# Substitutions in an antibody Fv modelled against a Hyphomicrobium PepSY protein

The target was a PepSY domain-containing protein from Hyphomicrobium sp., and the sequence used may represent a single domain of it. The site spanned one face of a helix and the neighbouring loops and strands.

Target sequence: MPIHVSEAQAAEEAAVIAAQIRKQGFVCDRPLRAEAERERSKPNEAVWVLKCQNATYRVRLIPKRAADVERID

Starting Fv: VH: QVQLQQSGAELMNPGASVKISCKSTGYTSTENPIEWVKQRPGHGLEWMGEILPALNLINHNEKFKGKAIFTADASSNTAYMELSSLTSEDSAVYYCARDSEEVYFSSAYWGQGTLVTVSA VL: DVLMTQTPLSLPVSLGDQASISCRSSQTSYYKNVNNNLEWYLQKPGQSPKLLIYKVSNRASGVPDRVSGSGSGTDFTLKISRVEAEDLGVYYCFQIQRGTLTFGGGTKLEIK

Binder residues carry the prefix HC (heavy chain) or LC (light chain), and unprefixed residues belong to the target. Numbering is sequential along each chain. Every structure and every judgement of binding came from computation, and none was measured.

In the starting model, CDR-H2 lay against Glu13 and Val16 of the helix, while both chains gathered around the loop from Ile62 to Ala66. There, Lys64 formed salt bridges with HC Asp99 and LC Glu39. Each trial modified the best design so far, termed the reference, and was compared with it.

## Trial 1

LC p.Asn35Lys + LC p.Ile96Ser gave a better predicted binder. In CDR-L3, LC Ile96 had rested against Ile62 and Pro63. The serine instead hydrogen-bonded to the Pro63 backbone, contacted Lys64 and bonded through its own backbone to Arg65. LC Lys35 only grazed Arg65, where the asparagine had made no lasting contact.

The pose shifted, bringing HC Leu55 against Ile17 and Trp48 and HC Glu35 against Lys64, although hydrogen bonds to Glu45, Lys64 and Asp68 were lost. A small polar residue may suit the target loop's exposed backbone, but neither substitution was tested alone. Both were carried forward.

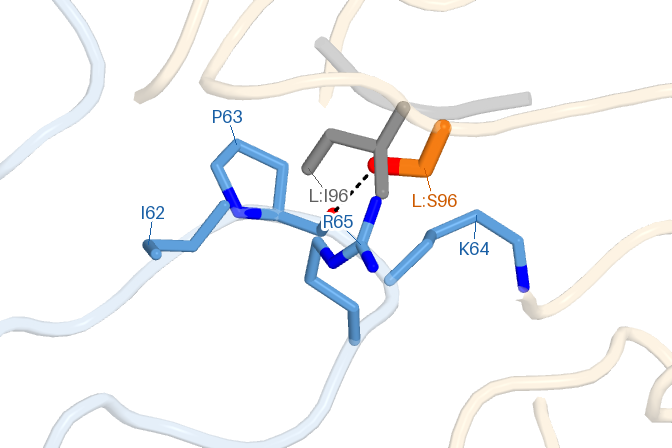
LC p.Ile96Ser beside Ile62, Pro63, Lys64 and Arg65, with the old side chain in gray, the new one in orange and target residues in blue. Here and below, any dashes link polar atoms that lie close in one sampled model; a bond that most other predictions lack is treated as absent in the text.

## Trial 2

HC p.Asn32Tyr + HC p.Ser106Gly was predicted to weaken binding greatly. HC Asn32 in CDR-H1 had hydrogen-bonded to Lys23, and HC Ser106 in CDR-H3 had brushed Lys64. The variant could not be placed reliably on the target. Glycine may have loosened CDR-H3, although its effect could not be separated from that of the tyrosine.

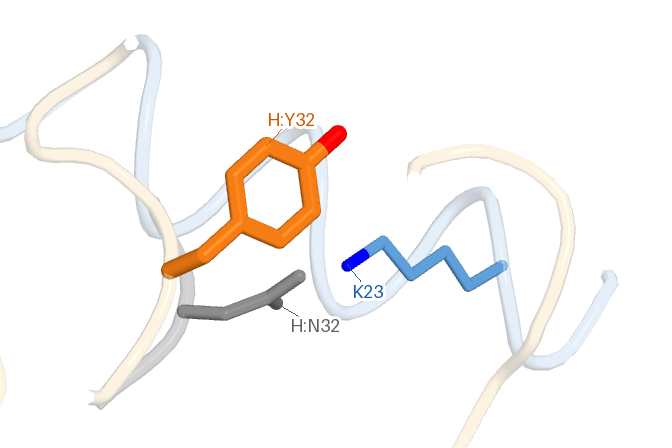
HC p.Asn32Tyr beside Lys23.

## Trial 3

With HC p.Leu55Gly + HC p.Tyr104Val, the Fv was expected to be a far weaker binder. HC Leu55 in CDR-H2 had covered a largely hydrophobic patch formed by Glu13, Val16, Ile17 and Trp48, while HC Tyr104 in CDR-H3 had lain against Lys23. No dependable complex emerged. Removing one side chain and shortening the other probably sacrificed buried nonpolar surface.

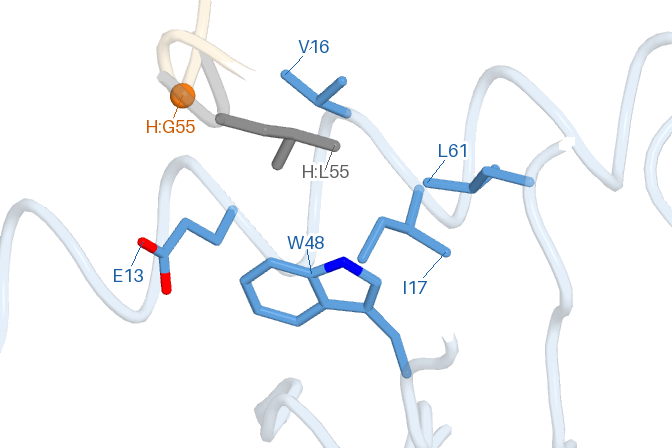
HC p.Leu55Gly, overlaid on the reference pose, with Glu13, Val16, Ile17, Trp48 and Leu61.

## Trial 4

HC p.Ala54Gly + LC p.Asn33Asp was predicted to strengthen binding. HC Ala54 in CDR-H2 had sat against Val16, whereas the glycine skimmed Glu12, Glu13 and Val16. In CDR-L1, LC Asn33 had lacked a stable partner in the reference. The aspartate met Phe26 and hydrogen-bonded to the Val69 backbone, despite lying near the like-charged Asp68.

Elsewhere, HC Thr30 gained a hydrogen bond to Glu12, and LC Tyr31 lost one to Asp68. A closer fit to the helix, the new CDR-L1 contacts or both could have been responsible. This variant became the reference.

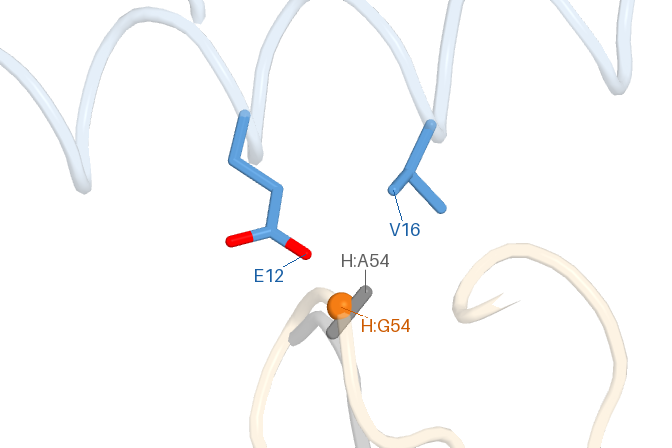
HC p.Ala54Gly beside Glu12 and Val16.

## Trial 5

A much poorer predicted binder resulted from HC p.Glu31Asp + LC p.Gly99Val. HC Asp31 in CDR-H1 kept the glutamate's contacts with Val16 and Ala19. In CDR-L3, however, the backbone hydrogen bond from LC Gly99 to Asn44 gave way to one from valine to Arg65. LC Leu101 moved from Pro63 to Arg65, which also formed a salt bridge with HC Glu50. The branched valine may have disturbed how CDR-L3 was seated, and the new salt bridge did not rescue the pair.

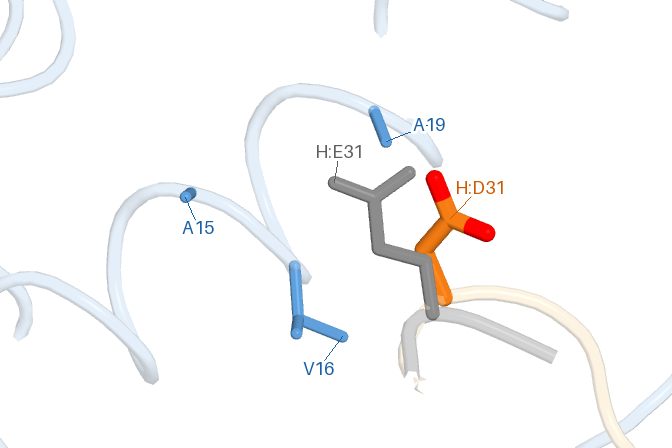
HC p.Glu31Asp beside Ala15, Val16 and Ala19.

## Trial 6

HC p.Ser107Arg + LC p.Glu39Phe was expected to make a far weaker binder. Both positions had faced Lys64, HC Ser107 in CDR-H3 marginally and LC Glu39 in CDR-L1 through a salt bridge. The variant's placement was uncertain. Removing a carboxylate while adding a bulky cation plausibly made these surroundings hostile to the target's lysine.

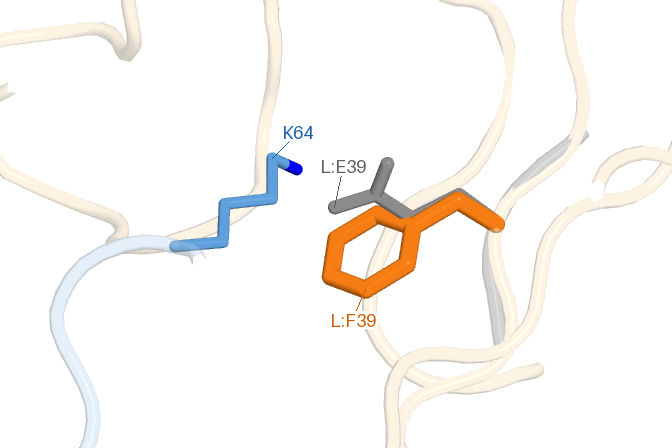
LC p.Glu39Phe, superimposed on the reference pose, with Lys64.

## Trial 7

LC p.Tyr31Asn + LC p.Lys32Thr left predicted binding essentially unchanged. In CDR-L1, LC Tyr31 had leaned on Ile62 and Asp68, but the asparagine scarcely reached Asp68. The threonine lost the faint contacts of LC Lys32 with Asp68 and Val69.

HC Leu57 also parted from Leu61, and LC Gly99 lost its bond to Asn44. A new salt bridge between LC Arg98 and Asp68 may have offset these losses. The reference was retained.

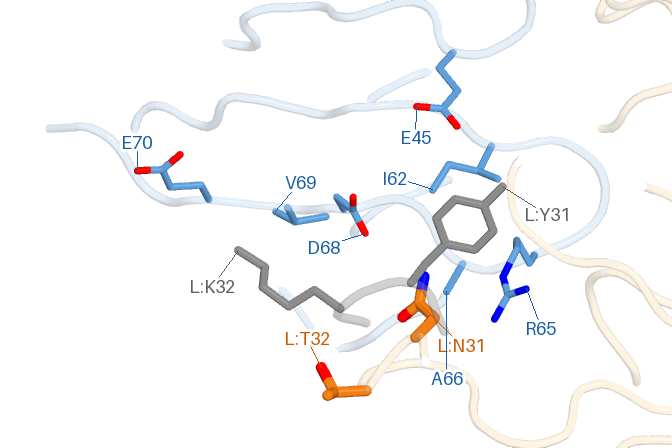
LC p.Tyr31Asn + LC p.Lys32Thr, with target residues including Ile62, Asp68 and Val69.

## Trial 8

Binding was predicted to weaken sharply with HC p.Tyr104Ala + LC p.Asp33Tyr. HC Ala104 still contacted Lys23. LC Tyr33 lay against Asp68, removing the charge repulsion but giving up Phe26 and the Val69 backbone bond.

Contacts around Pro63 were rearranged, and both HC His60 and LC Gly99 lost their backbone bonds to Asn44. The penalty may therefore have reflected a wider disturbance of the interface.

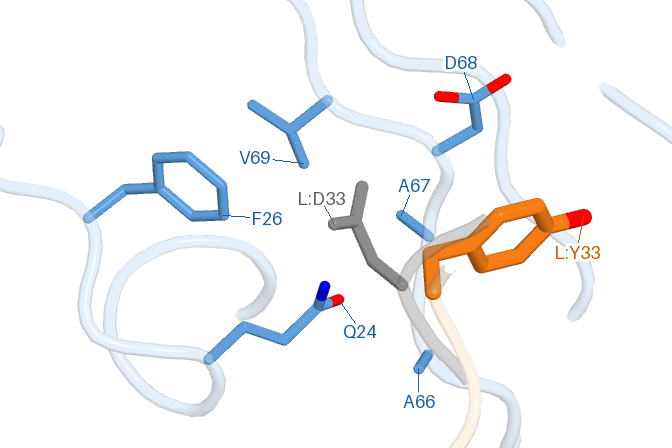
LC p.Asp33Tyr, with target residues including Phe26, Asp68 and Val69.

## Trial 9

HC p.Gly54Tyr + HC p.Ser106Asp produced a much poorer predicted binder. HC Gly54 had lain just off the helix, and HC Ser106 at the edge of Lys64. Modelling yielded no trustworthy arrangement. A position that had accepted alanine and glycine may have lacked room for a ring, and any attraction between the aspartate and Lys64 was insufficient to save the pair.

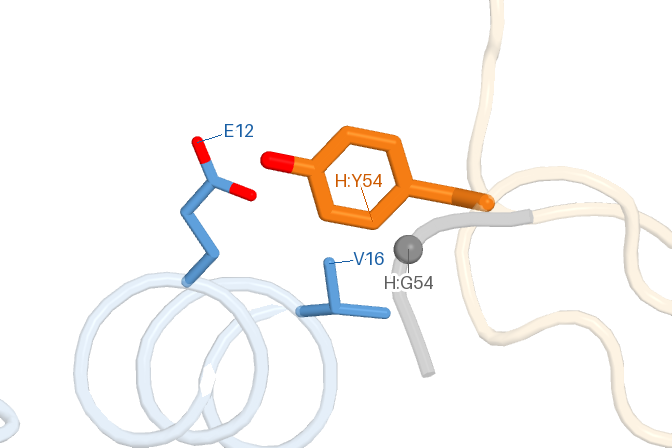
HC p.Gly54Tyr beside Glu12 and Val16.

## Trial 10

The variant LC p.Glu39Asn + LC p.Phe94Met was expected to be a much weaker binder. LC Glu39 had supplied a countercharge to Lys64, and LC Phe94 in CDR-L3 an aromatic surface beside it. No convincing pose was found. A neutral amide and a flexible thioether presumably could not reproduce that combination of charge and shape.

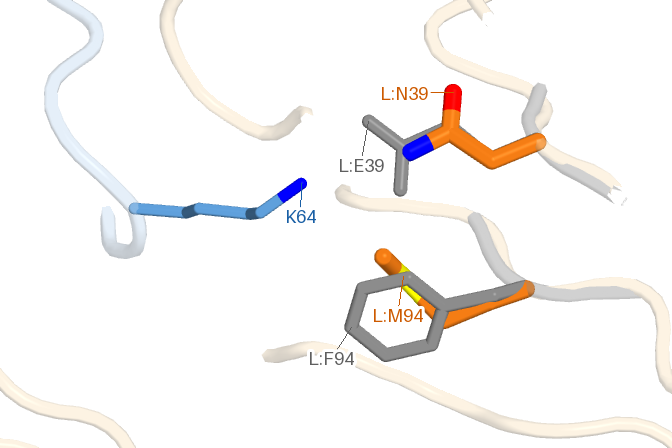
LC p.Glu39Asn + LC p.Phe94Met, overlaid on the reference pose, with Lys64.

## Trial 11

HC p.Leu55Thr + LC p.Asp33Ser was predicted to weaken binding severely. The leucine had reached across the hydrophobic patch to Ile17 and Trp48, and the aspartate had engaged Phe26 and Val69. The variant had no reliable binding geometry. Threonine is shorter and more polar than leucine, so the result agreed with trial 3 in suggesting a need for nonpolar bulk, though neither trial isolated that position.

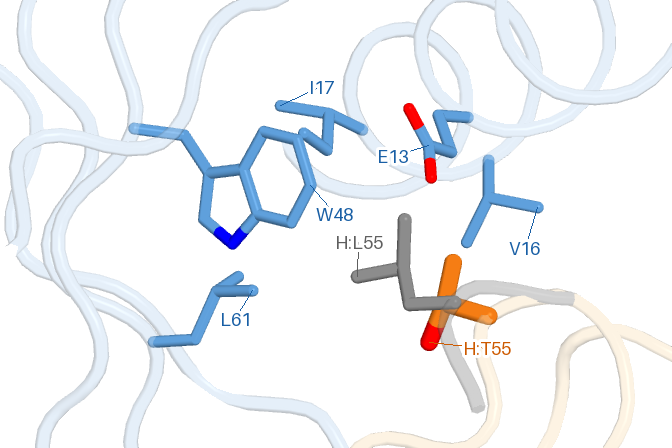
HC p.Leu55Thr, placed in the reference pose, with Glu13, Val16, Ile17, Trp48 and Leu61.

## Trial 12

Introducing HC p.Glu35Gln + LC p.Leu101Glu gave a far poorer predicted binder. HC Glu35 in CDR-H1 had adjoined Lys64, and LC Leu101 in CDR-L3 had covered Pro63 and Lys64. The complex could not be modelled with confidence. Although the pair preserved net charge, it removed an acid near the lysine and put one where proline probably required a nonpolar neighbour.

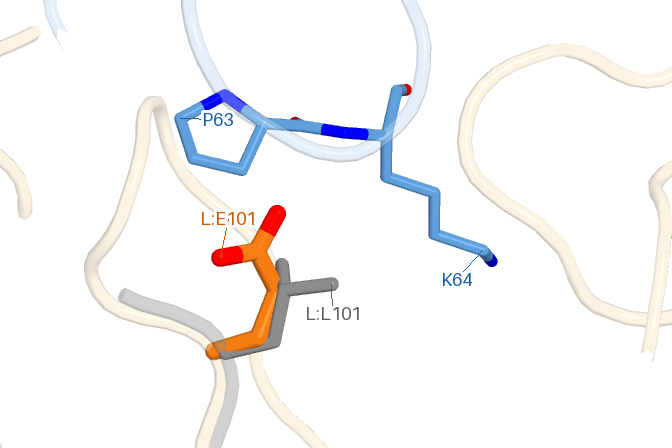
LC p.Leu101Glu, superimposed on the reference pose, with Pro63 and Lys64.

## Trial 13

HC p.Asp99Ala + LC p.Arg98Phe was expected to yield a much weaker binder. HC Asp99 in CDR-H3 had by now only glancing contact with Lys64 and Arg65. LC Arg98 in CDR-L3 had formed a salt bridge with Glu45, while lying near the positive Lys42 and Arg60. No credible pose remained, suggesting that the lost electrostatic attractions outweighed any relief from repulsion.

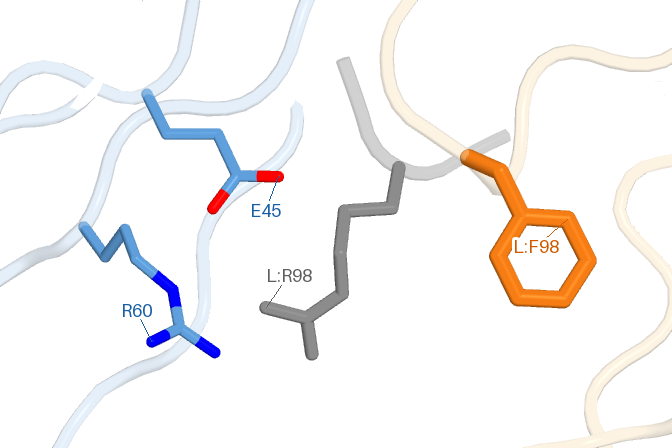
LC p.Arg98Phe, overlaid on the reference pose, with Glu45 and Arg60.

## Trial 14

HC p.Glu31Asp + HC p.Ser106Gly was predicted to weaken binding greatly. HC Glu31 had rested on Val16 and Ala19, whereas HC Ser106 had hardly met Lys64, and the variant's position was unresolved. These modest contacts did not explain so large an effect. Each substitution had already appeared in an unfavourable pair, so either could have contributed.

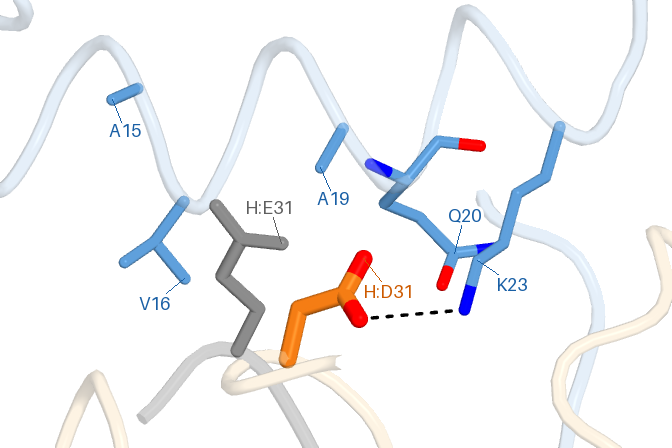
HC p.Glu31Asp beside Ala15, Val16, Ala19, Gln20 and Lys23.

## Trial 15

With HC p.Ser107Tyr + LC p.Phe94Trp, the Fv was a far poorer predicted binder. The serine had lightly touched Lys64 and the phenylalanine had lain against it. Enlarging both left no dependable model of the complex, possibly because the rings crowded the space that the lysine occupied.

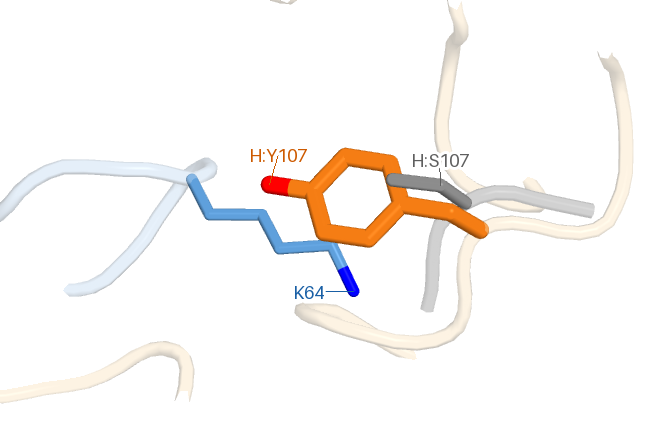
HC p.Ser107Tyr, placed in the reference pose, with Lys64.

## Trial 16

A much weaker binder was expected from HC p.Tyr104Phe + HC p.Ser107Tyr. The first substitution removed only a hydroxyl from the ring beside Lys23, whereas the second added a ring near Lys64. The variant could not be positioned reliably. Crowding by HC Tyr107 would fit trials 6 and 15, but every replacement of HC Tyr104 had also accompanied a large predicted loss.

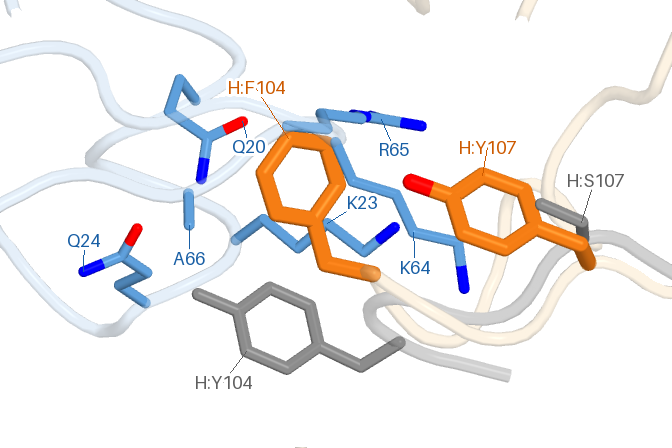
HC p.Tyr104Phe + HC p.Ser107Tyr, overlaid on the reference pose, with target residues including Gln20, Lys23 and Lys64.

## Trial 17

HC p.Leu52Trp + LC p.Val34Trp gave a better predicted binder. In CDR-H2, HC Leu52 had contacted Val16, and the tryptophan extended from there to Leu61, which HC Leu57 relinquished. In CDR-L1, LC Trp34 lost the valine's contact with Ala66 and found no consistent partner.

Nearby, LC Tyr31 gained contact with Arg65 and a hydrogen bond to Asp68, while LC Asp33 no longer lay close to that acid. The indole spanning helix and loop offered a plausible explanation, but the rearranged CDR-L1 may also have helped. Both substitutions entered the reference.

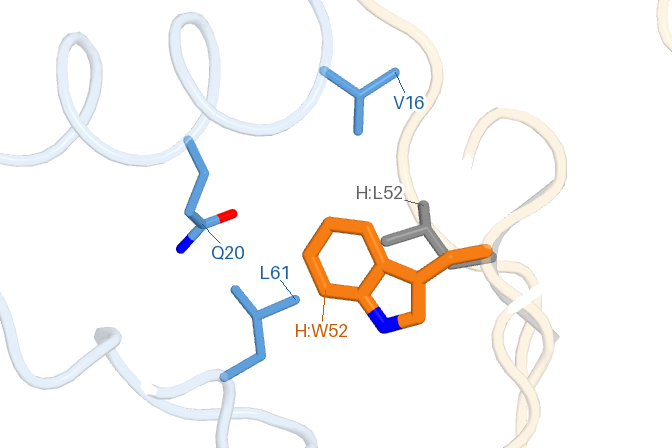
HC p.Leu52Trp beside Val16, Gln20 and Leu61.

## Trial 18

HC p.Glu31Lys + HC p.Asn32Tyr was a comparable predicted binder. HC Lys31 touched Val16 and Ala19, where the glutamate had touched only Val16. HC Tyr32 traded the hydrogen bond to Lys23 for a slight contact, and LC Lys32 gained a salt bridge with Asp68.

Tolerance of the charge reversal suggested that side-chain length mattered more than charge at HC position 31. Tolerance of the tyrosine pointed towards HC p.Ser106Gly as the liability in trial 2, although the backgrounds differed. The pair was not adopted.

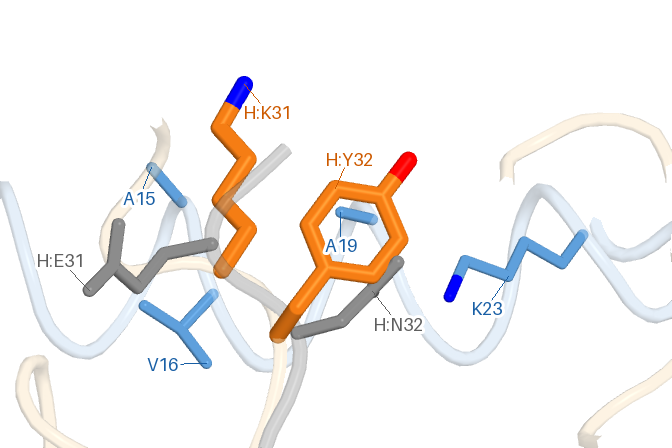
HC p.Glu31Lys + HC p.Asn32Tyr beside Ala15, Val16, Ala19 and Lys23.

## The resulting design

The best design overall came from trial 17 and was a far better predicted binder than the starting Fv. It carried HC p.Leu52Trp + HC p.Ala54Gly + LC p.Asn33Asp + LC p.Val34Trp + LC p.Asn35Lys + LC p.Ile96Ser, and its interface was modelled with confidence.

Final Fv: VH: QVQLQQSGAELMNPGASVKISCKSTGYTSTENPIEWVKQRPGHGLEWMGEIWPGLNLINHNEKFKGKAIFTADASSNTAYMELSSLTSEDSAVYYCARDSEEVYFSSAYWGQGTLVTVSA VL: DVLMTQTPLSLPVSLGDQASISCRSSQTSYYKDWKNNLEWYLQKPGQSPKLLIYKVSNRASGVPDRVSGSGSGTDFTLKISRVEAEDLGVYYCFQSQRGTLTFGGGTKLEIK

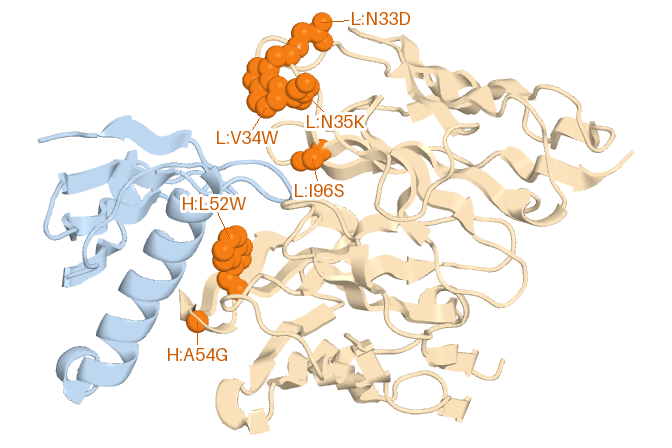
The final complex, with the target in pale blue, the binder in pale orange and side chains that differ from the start as orange spheres.

## What the predictions favoured

Because substitutions were always paired, preferences at single positions remained inferences. The predictions favoured a close enclosure of Pro63 and Lys64, combining nonpolar walls (HC Phe105, LC Phe94 and LC Leu101), small hydroxyl residues (HC Ser107 and LC Ser96) and nearby acids. These acids included HC Glu35 and LC Glu39, although the latter's salt bridge was not among the final contacts.

Along the helix, they favoured large hydrophobic side chains at HC positions 52 and 55, a minimal residue at HC position 54, and HC Tyr104 against Lys23. At the periphery, the preferred design kept the backbone bonds of HC His60 and LC Gly99 to Asn44 and the salt bridge from LC Arg98 to Glu45. Positions 31 and 32 of both binder chains tolerated some change.

The predictions argued against adding bulk or removing acids around Lys64, placing charge against Pro63, shortening HC Leu55, and replacing HC Ser106 or LC Gly99, small residues that may have mattered chiefly for the shape of their loops.